# Fitting a Nanobody to a Sel1 Repeat Protein

The surface covered by this nanobody consisted of helices and connecting loops on a Sel1 repeat family protein from Pseudomonadota. It offered a mixture of aromatic rings, charged side chains and exposed backbone.

Target sequence: MSLQRLLKQNLLLVGLLLSCAGCAHFGLDSRADVAAENCYAYRYGDKLRRINFAQAFDWCHRSANWGDANGQTILGELYYLGLGGEKNIALATKWYAKAAKQGHAHGQYMLYRVYVNSPNLEQRQQADYWLQQATGSGYKLAVQLSNQGS

Starting nanobody: QVQLQESGGGLVMTGGSLRLSCAVSGRPVTEYFMAWFRQAPGKEREFVSGMKPYSSSTYSADSVKDRFTISRDKTKNTVYLQMNSLKPEDTAVYYCAALVPLYRPDYSDKEAYDYWGQGTQVTVSS

Modelled complex:
């Protein structure tokens, strides 16, 4: 058998996709899950971790960059309120939009909230669209607001 | 859209066990605070057990905390309630619920939850 056949049947790419030194116990997305867990835990606290906005900011950036919609939404909140860093509405809007485009109900609702109050007319004109998306996702606050004629 | 579908209910003898399942569709199950509620005939729907997003942290009502265990399987996008040492007073319709986490909610408040399943009947006979 030729070395070329062995190299063509190489499974290195599959092994690299599954290996993670700090994540071996949690399967394919363990690094992303750890980041999302720490993001949430340092933002809201849990039995083992107190609220820590600086840690939340760092972990939520990792989680958001991995594409986690909760992480993107929480990172948007941290920028929106200036928690763990400087307040930045433009960056908050960016991260809410990423979560909203994934269908994340709270992200869609928060994008509505930012757009309806925006000084930018084009964004204000998009506000109702994002409220309708959050309502269609079944998000309780969005459904309540839509029922009130918003 | 997020949809929740319970299964695994049925008739069981006192002292027996059941495992309820809640299949979540539309979004990853780890994204929510997932909970089980139950409603016995003539009673208000009450909190049974819940599980935080992403973590193994769980919360249970005092009446079940030594007998019922909530868990989840990320690969099947499913939450479970393992019910052991069942008693007639555990007879109820069991509901799966999901809460989009914004901050530290009151996990026992049924009004806080965003999504609900249709329920599965559990009947414990003497």

All structures and binding effects came from computation rather than measurement. Each candidate was made from the working design, the best so far, and compared with it. Replacements were always in the binder, and numbering ran sequentially along each chain rather than by an antibody scheme.

## CDR2 and CDR3

Binding was first examined for Tyr54Arg in CDR2 with Asp114Glu in CDR3, and the prediction was a loss. Binder Tyr54 had rested against target Ala36 and Glu37 and hydrogen-bonded to Asp68 and Asn70, while binder Asp114 had engaged target Tyr139 and the Lys140 backbone. The candidate could not be placed reliably, and neither replacement could be blamed alone.

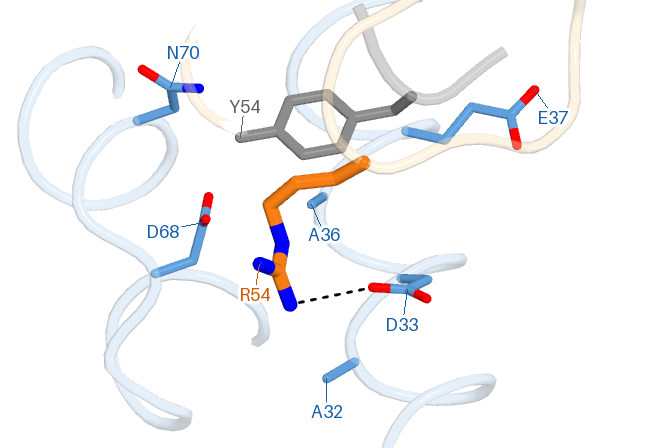
Tyr54Arg near target Glu37, Asp68 and Asn70, with the old side chain gray, the new one orange and the target's residues blue. Dashes in these pictures mark polar contacts in a single prediction; the text goes by what most predictions agree on, which may be fewer bonds.

Where Pro53Asp was made in CDR2, predicted affinity slipped. The proline had no consistent target contact, and the candidate's placement was uncertain. Proline restricts the backbone, so it may have helped shape the loop.

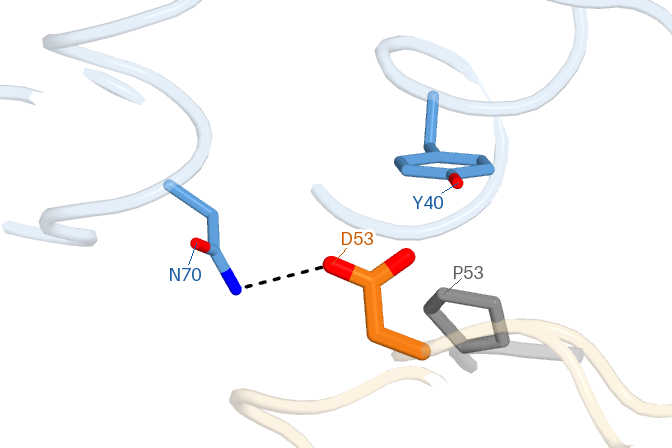
Pro53Asp beside target Tyr40 and Asn70.

Lys52His with Tyr54Ser, both within CDR2, disfavored modelled binding. The lysine had only grazed target Asp46, making the well-connected tyrosine the likelier loss, although no dependable complex emerged to show this.

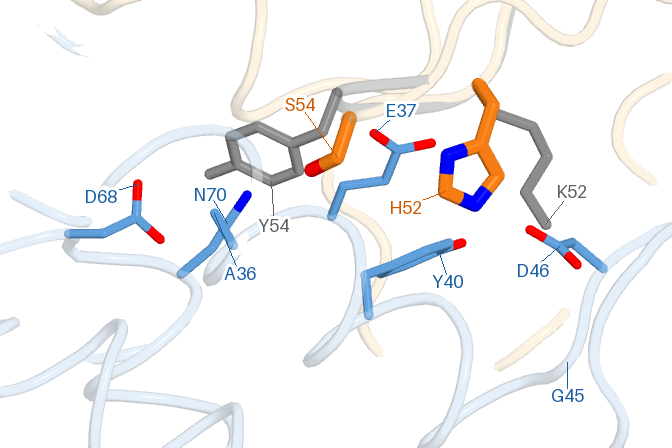
Lys52His and Tyr54Ser, overlaid on the earlier pose, near target Glu37, Asp46 and Asp68.

In the model, Tyr54Ser alone appeared to leave the binder worse at binding, again without a clear placement. Serine kept a hydroxyl but was probably too short to reach target Asp68 and Asn70, and it had no ring for packing.

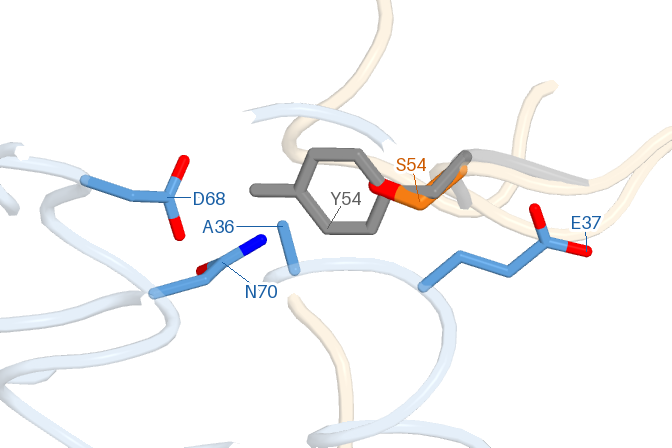
Tyr54Ser, overlaid on the earlier pose, near target Ala36, Glu37, Asp68 and Asn70.

For Arg104Met in CDR3, the computed result was a loss of binding. The arginine had merely brushed target Tyr44 and the candidate had no trustworthy orientation, so contacts did not explain the result.

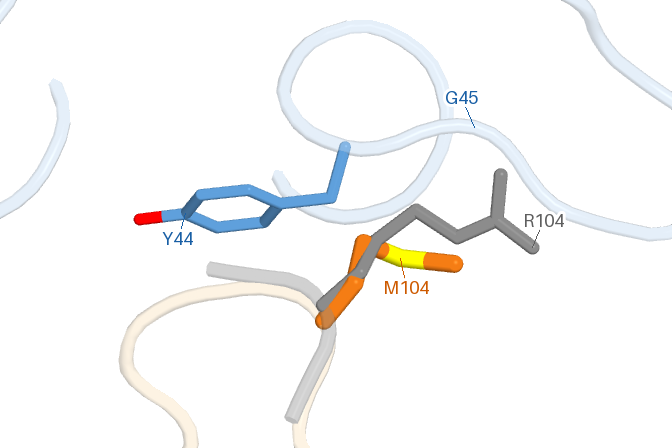
Arg104Met beside target Tyr44 and Gly45.

With Pro53Ser in CDR2 and Ala112Gly in CDR3, expected affinity fell. The proline had lacked a regular partner, and the alanine had scarcely met target Lys140. The complex was uncertain, but either replacement could have loosened its loop. The starting nanobody remained the working design.

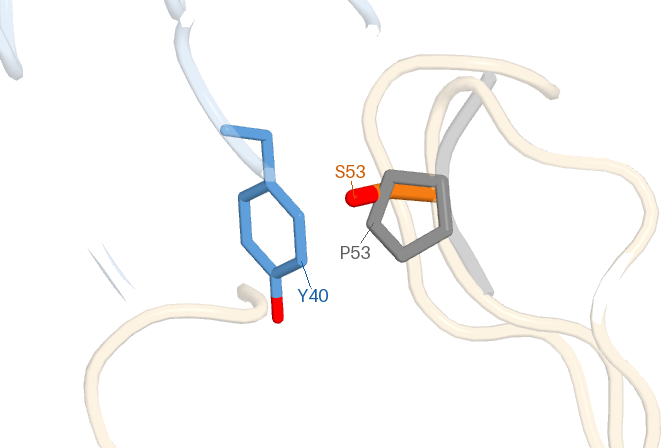
Pro53Ser, overlaid on the earlier pose, beside target Tyr40.

Ser57Ile in CDR2 with Pro101Val in CDR3 greatly favored predicted binding, and both were carried forward. Where serine had made no lasting contact, isoleucine lay against target Lys47 and Leu48, whose hydrocarbon portions suit a nonpolar neighbor. Binder position 101 moved from target Tyr40 to Tyr44 and His106. The nanobody also shifted: its Arg27 gained target Gly103, while its Leu102 lost a backbone hydrogen bond to target Tyr44 and packing with His106. Neither replacement could be credited separately.

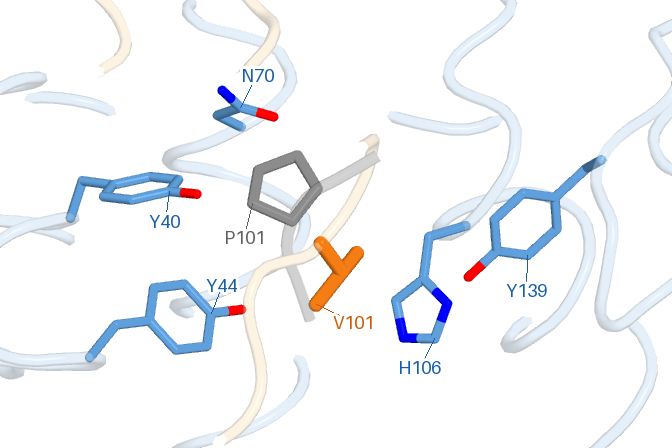
Pro101Val among target Tyr40, Tyr44 and His106.

## CDR1 and CDR2

Arg27Glu in CDR1 with Thr58Ala in CDR2 left the binder far worse at binding in the model. The arginine had hydrogen-bonded to the backbone of target Gln102, a donor role that glutamate could not fill. The threonine had bonded to target Lys47 through its own backbone, which alanine might preserve. Without a credible bound structure, their contributions stayed unresolved.

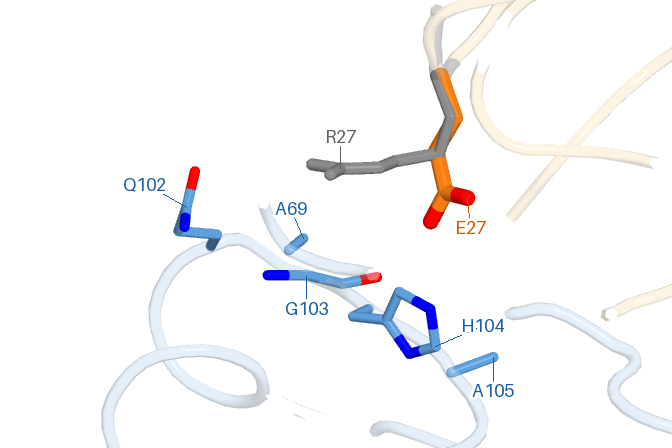
Arg27Glu, overlaid on the earlier pose, near target Gln102 and Gly103.

Binding was examined for Lys52Gln in CDR2, and the prediction was a gain. Lysine had formed a salt bridge with target Asp46 but also sat near the positive target Arg49. Glutamine kept the packing against target Tyr40 and Asp46 and hydrogen-bonded to the latter. Relief of repulsion plausibly outweighed the lost salt bridge, and Gln52 joined the working design.

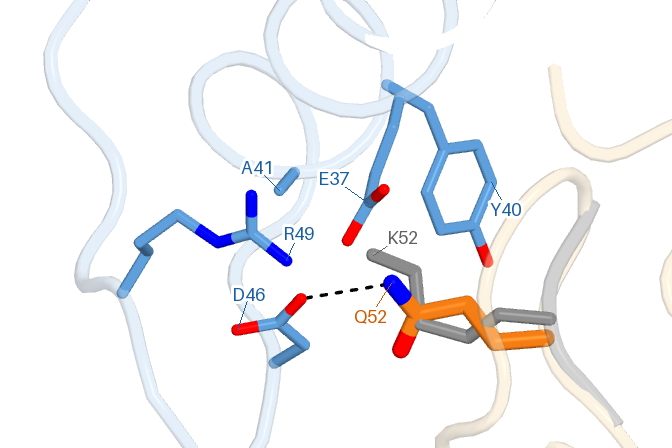
Lys52Gln near target Tyr40, Asp46 and Arg49.

Where Pro53Ala was made, computed affinity dropped sharply. The CDR2 proline by now rested on target Tyr40, a contact that alanine failed to hold. Binder Val100 and Asp114 also lost their packing with target Tyr139, suggesting that the proline helped seat more than its own loop.

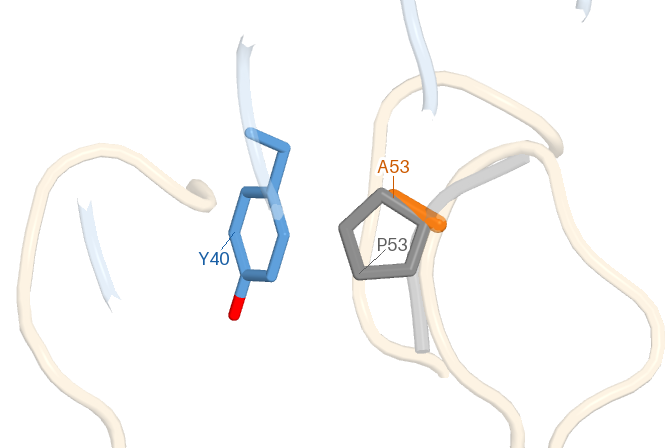
Pro53Ala beside target Tyr40.

## CDR3 and the neighboring loops

Tyr103Arg with Tyr115Glu, both within CDR3, favored modelled binding, and the pair entered the working design. Binder position 103, previously without a stable contact, made a backbone hydrogen bond to target Tyr40. Binder Glu115 only skimmed target Gly138, where the tyrosine had packed, and Lys140. Elsewhere, binder Gln1 bonded to target Gly136, binder Leu102 reached target Tyr40, and binder Val101 left that ring for target Tyr139, taking over from binder Val100. The gain may have reflected this resettling, since neither new charge formed a salt bridge.

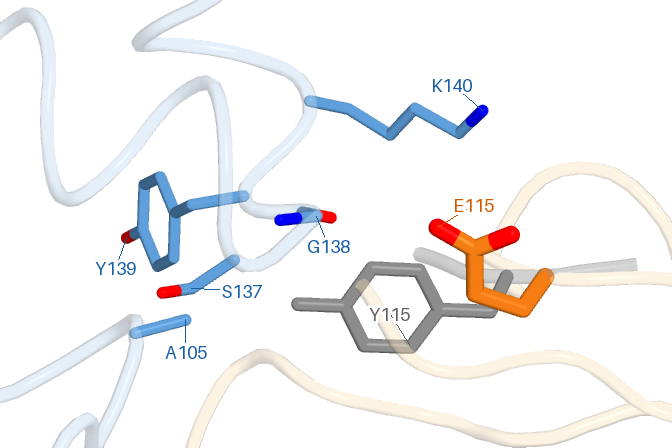
Tyr115Glu near target Gly138, Tyr139 and Lys140.

In the model, Arg27Leu with Glu31Gln in CDR1 appeared to weaken binding. Leucine, lacking a side-chain donor, gave up the hydrogen bond to target Gln102. Glutamine kept the backbone bond to target Asn70 but lost glutamate's packing against Asn70 and His104.

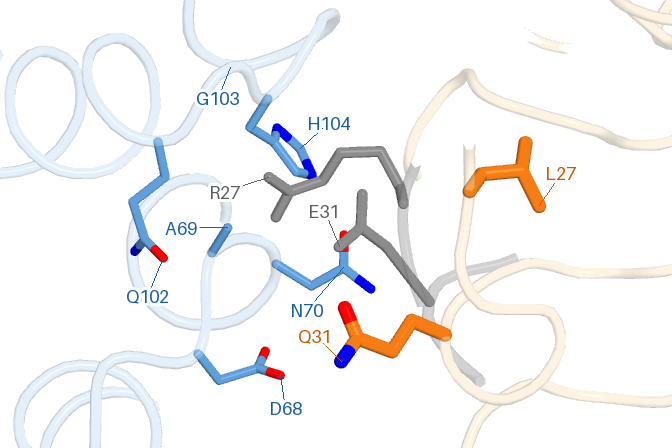
Arg27Leu and Glu31Gln near target Asn70, Gln102 and His104.

For Tyr54Leu in CDR2 with Asp114Met in CDR3, the prediction was a large loss of binding. Of the tyrosine's target partners, leucine retained only Ala36, and it had no hydroxyl to offer Asp68 and Asn70. Methionine made only glancing contacts where aspartate had lain against target Lys140. Hydrophobic bulk seemed a poor substitute, though the replacements were not separated.

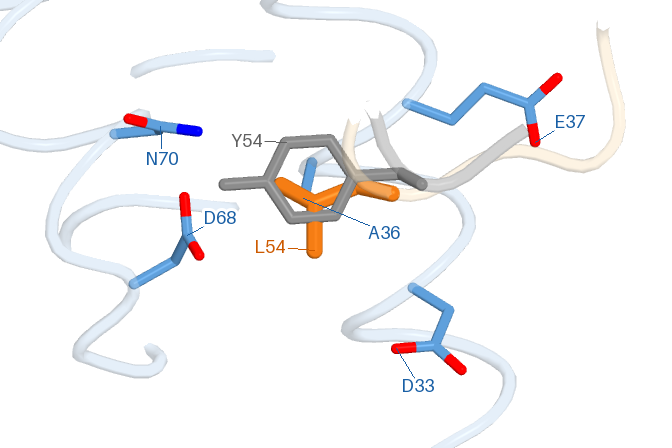
Tyr54Leu near target Ala36, Glu37, Asp68 and Asn70.

With Glu31Gly in CDR1 and Gln52Asn in CDR2, expected affinity fell steeply. Glycine preserved the backbone bond to target Asn70 but had no side chain to pack there or on His104. Asparagine, a methylene shorter than glutamine, hardly reached target Tyr40 and Asp46 and lost the hydrogen bond to the latter.

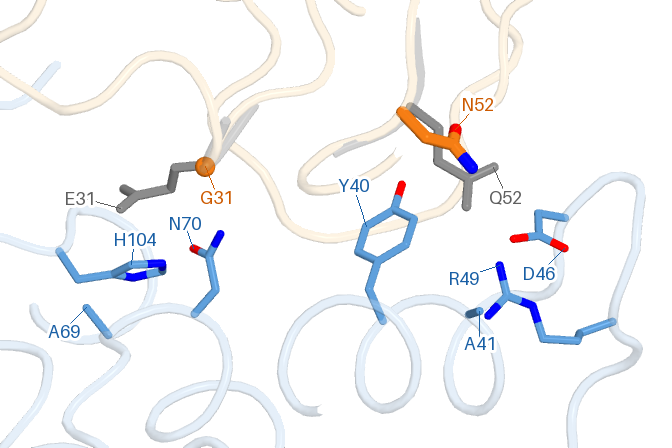
Glu31Gly and Gln52Asn near target Tyr40, Asp46, Asn70 and His104.

Val101Gly within CDR3 had a roughly neutral influence on predicted binding, and the working design kept valine. Packing against target Tyr139 faded, as did backbone bonds from binder Gln1 and Arg103. New contacts may have compensated, as binder Leu102 met target Ile74 and binder Arg27 met target Gly103.

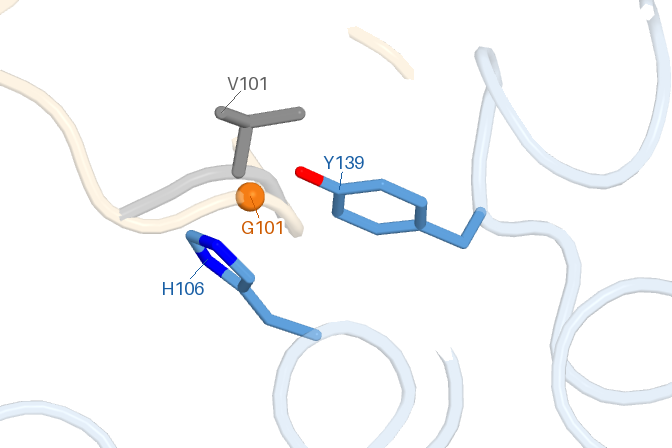
Val101Gly beside target His106 and Tyr139.

Gln52His in CDR2 with Val100Ile in CDR3 left the binder much worse at binding in the model. Histidine still lay against target Tyr40 and Asp46 but lacked glutamine's hydrogen bond. Isoleucine reached target His104, whereas valine had made only faint contacts, yet binder Val101 and Leu102 lost target Tyr139 and Tyr40, respectively. The added bulk may have displaced these neighbors.

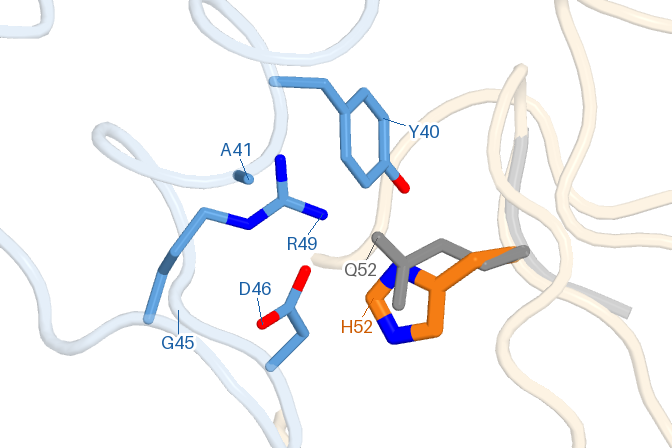
Gln52His near target Tyr40, Asp46 and Arg49.

Binding was examined for Glu31Thr in CDR1 with the CDR3 reversion Arg103Tyr, and the computed result was a loss. Threonine kept the backbone bond to target Asn70 without glutamate's packing, while tyrosine lost the backbone bond to target Tyr40. Bonds from binder Gln1 and Arg27 also disappeared, suggesting a wider loosening.

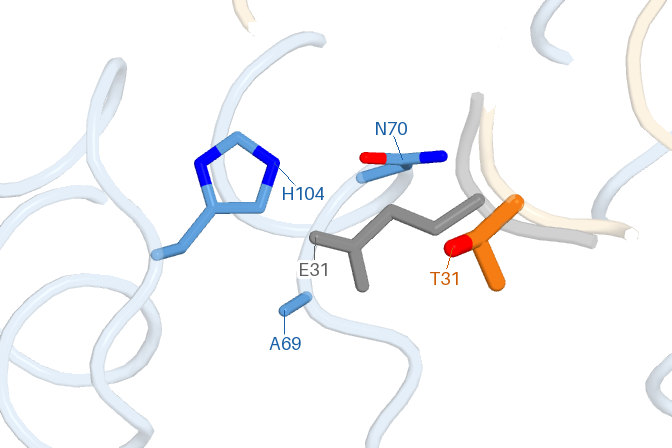
Glu31Thr near target Ala69, Asn70 and His104.

## The whole interface

The best design carried Lys52Gln, Ser57Ile, Pro101Val, Tyr103Arg and Tyr115Glu. It was predicted to bind far better than the starting nanobody, with a confidently modelled interface.

Final sequence: QVQLQESGGGLVMTGGSLRLSCAVSGRPVTEYFMAWFRQAPGKEREFVSGMQPYSSITYSADSVKDRFTISRDKTKNTVYLQMNSLKPEDTAVYYCAALVVLRRPDYSDKEAYDEWGQGTQVTVSS

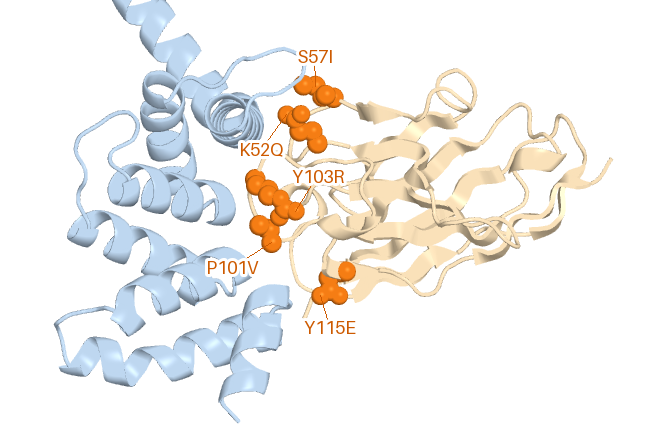
The final complex, with the target pale blue, the binder pale orange and the side chains that differ from the start as orange spheres.

In the binder's CDR2, the predictions favored a neutral glutamine at 52, long enough to bond to target Asp46 without repelling Arg49. They also favored proline at 53 against target Tyr40, and tyrosine at 54, combining ring packing with hydrogen bonds to target Asp68 and Asn70. A nonpolar isoleucine at 57 appeared to suit target Lys47 and Leu48. In CDR1, arginine at 27 supplied a donor and glutamate at 31 supplied packing, although positions 27, 31 and 57 were changed only in pairs.

In CDR3, binder Leu102, never replaced, nestled among target Tyr40, Tyr44, His104 and His106, while binder Arg104 bonded to the target Gly45 backbone. Binder Arg103 and Glu115 were favored together, and position 101 tolerated losing its side chain. The predictions argued against replacing Pro53 or Tyr54, restoring a positive charge at 52, or accepting combinations that traded well-placed polar groups for shorter or purely hydrophobic ones.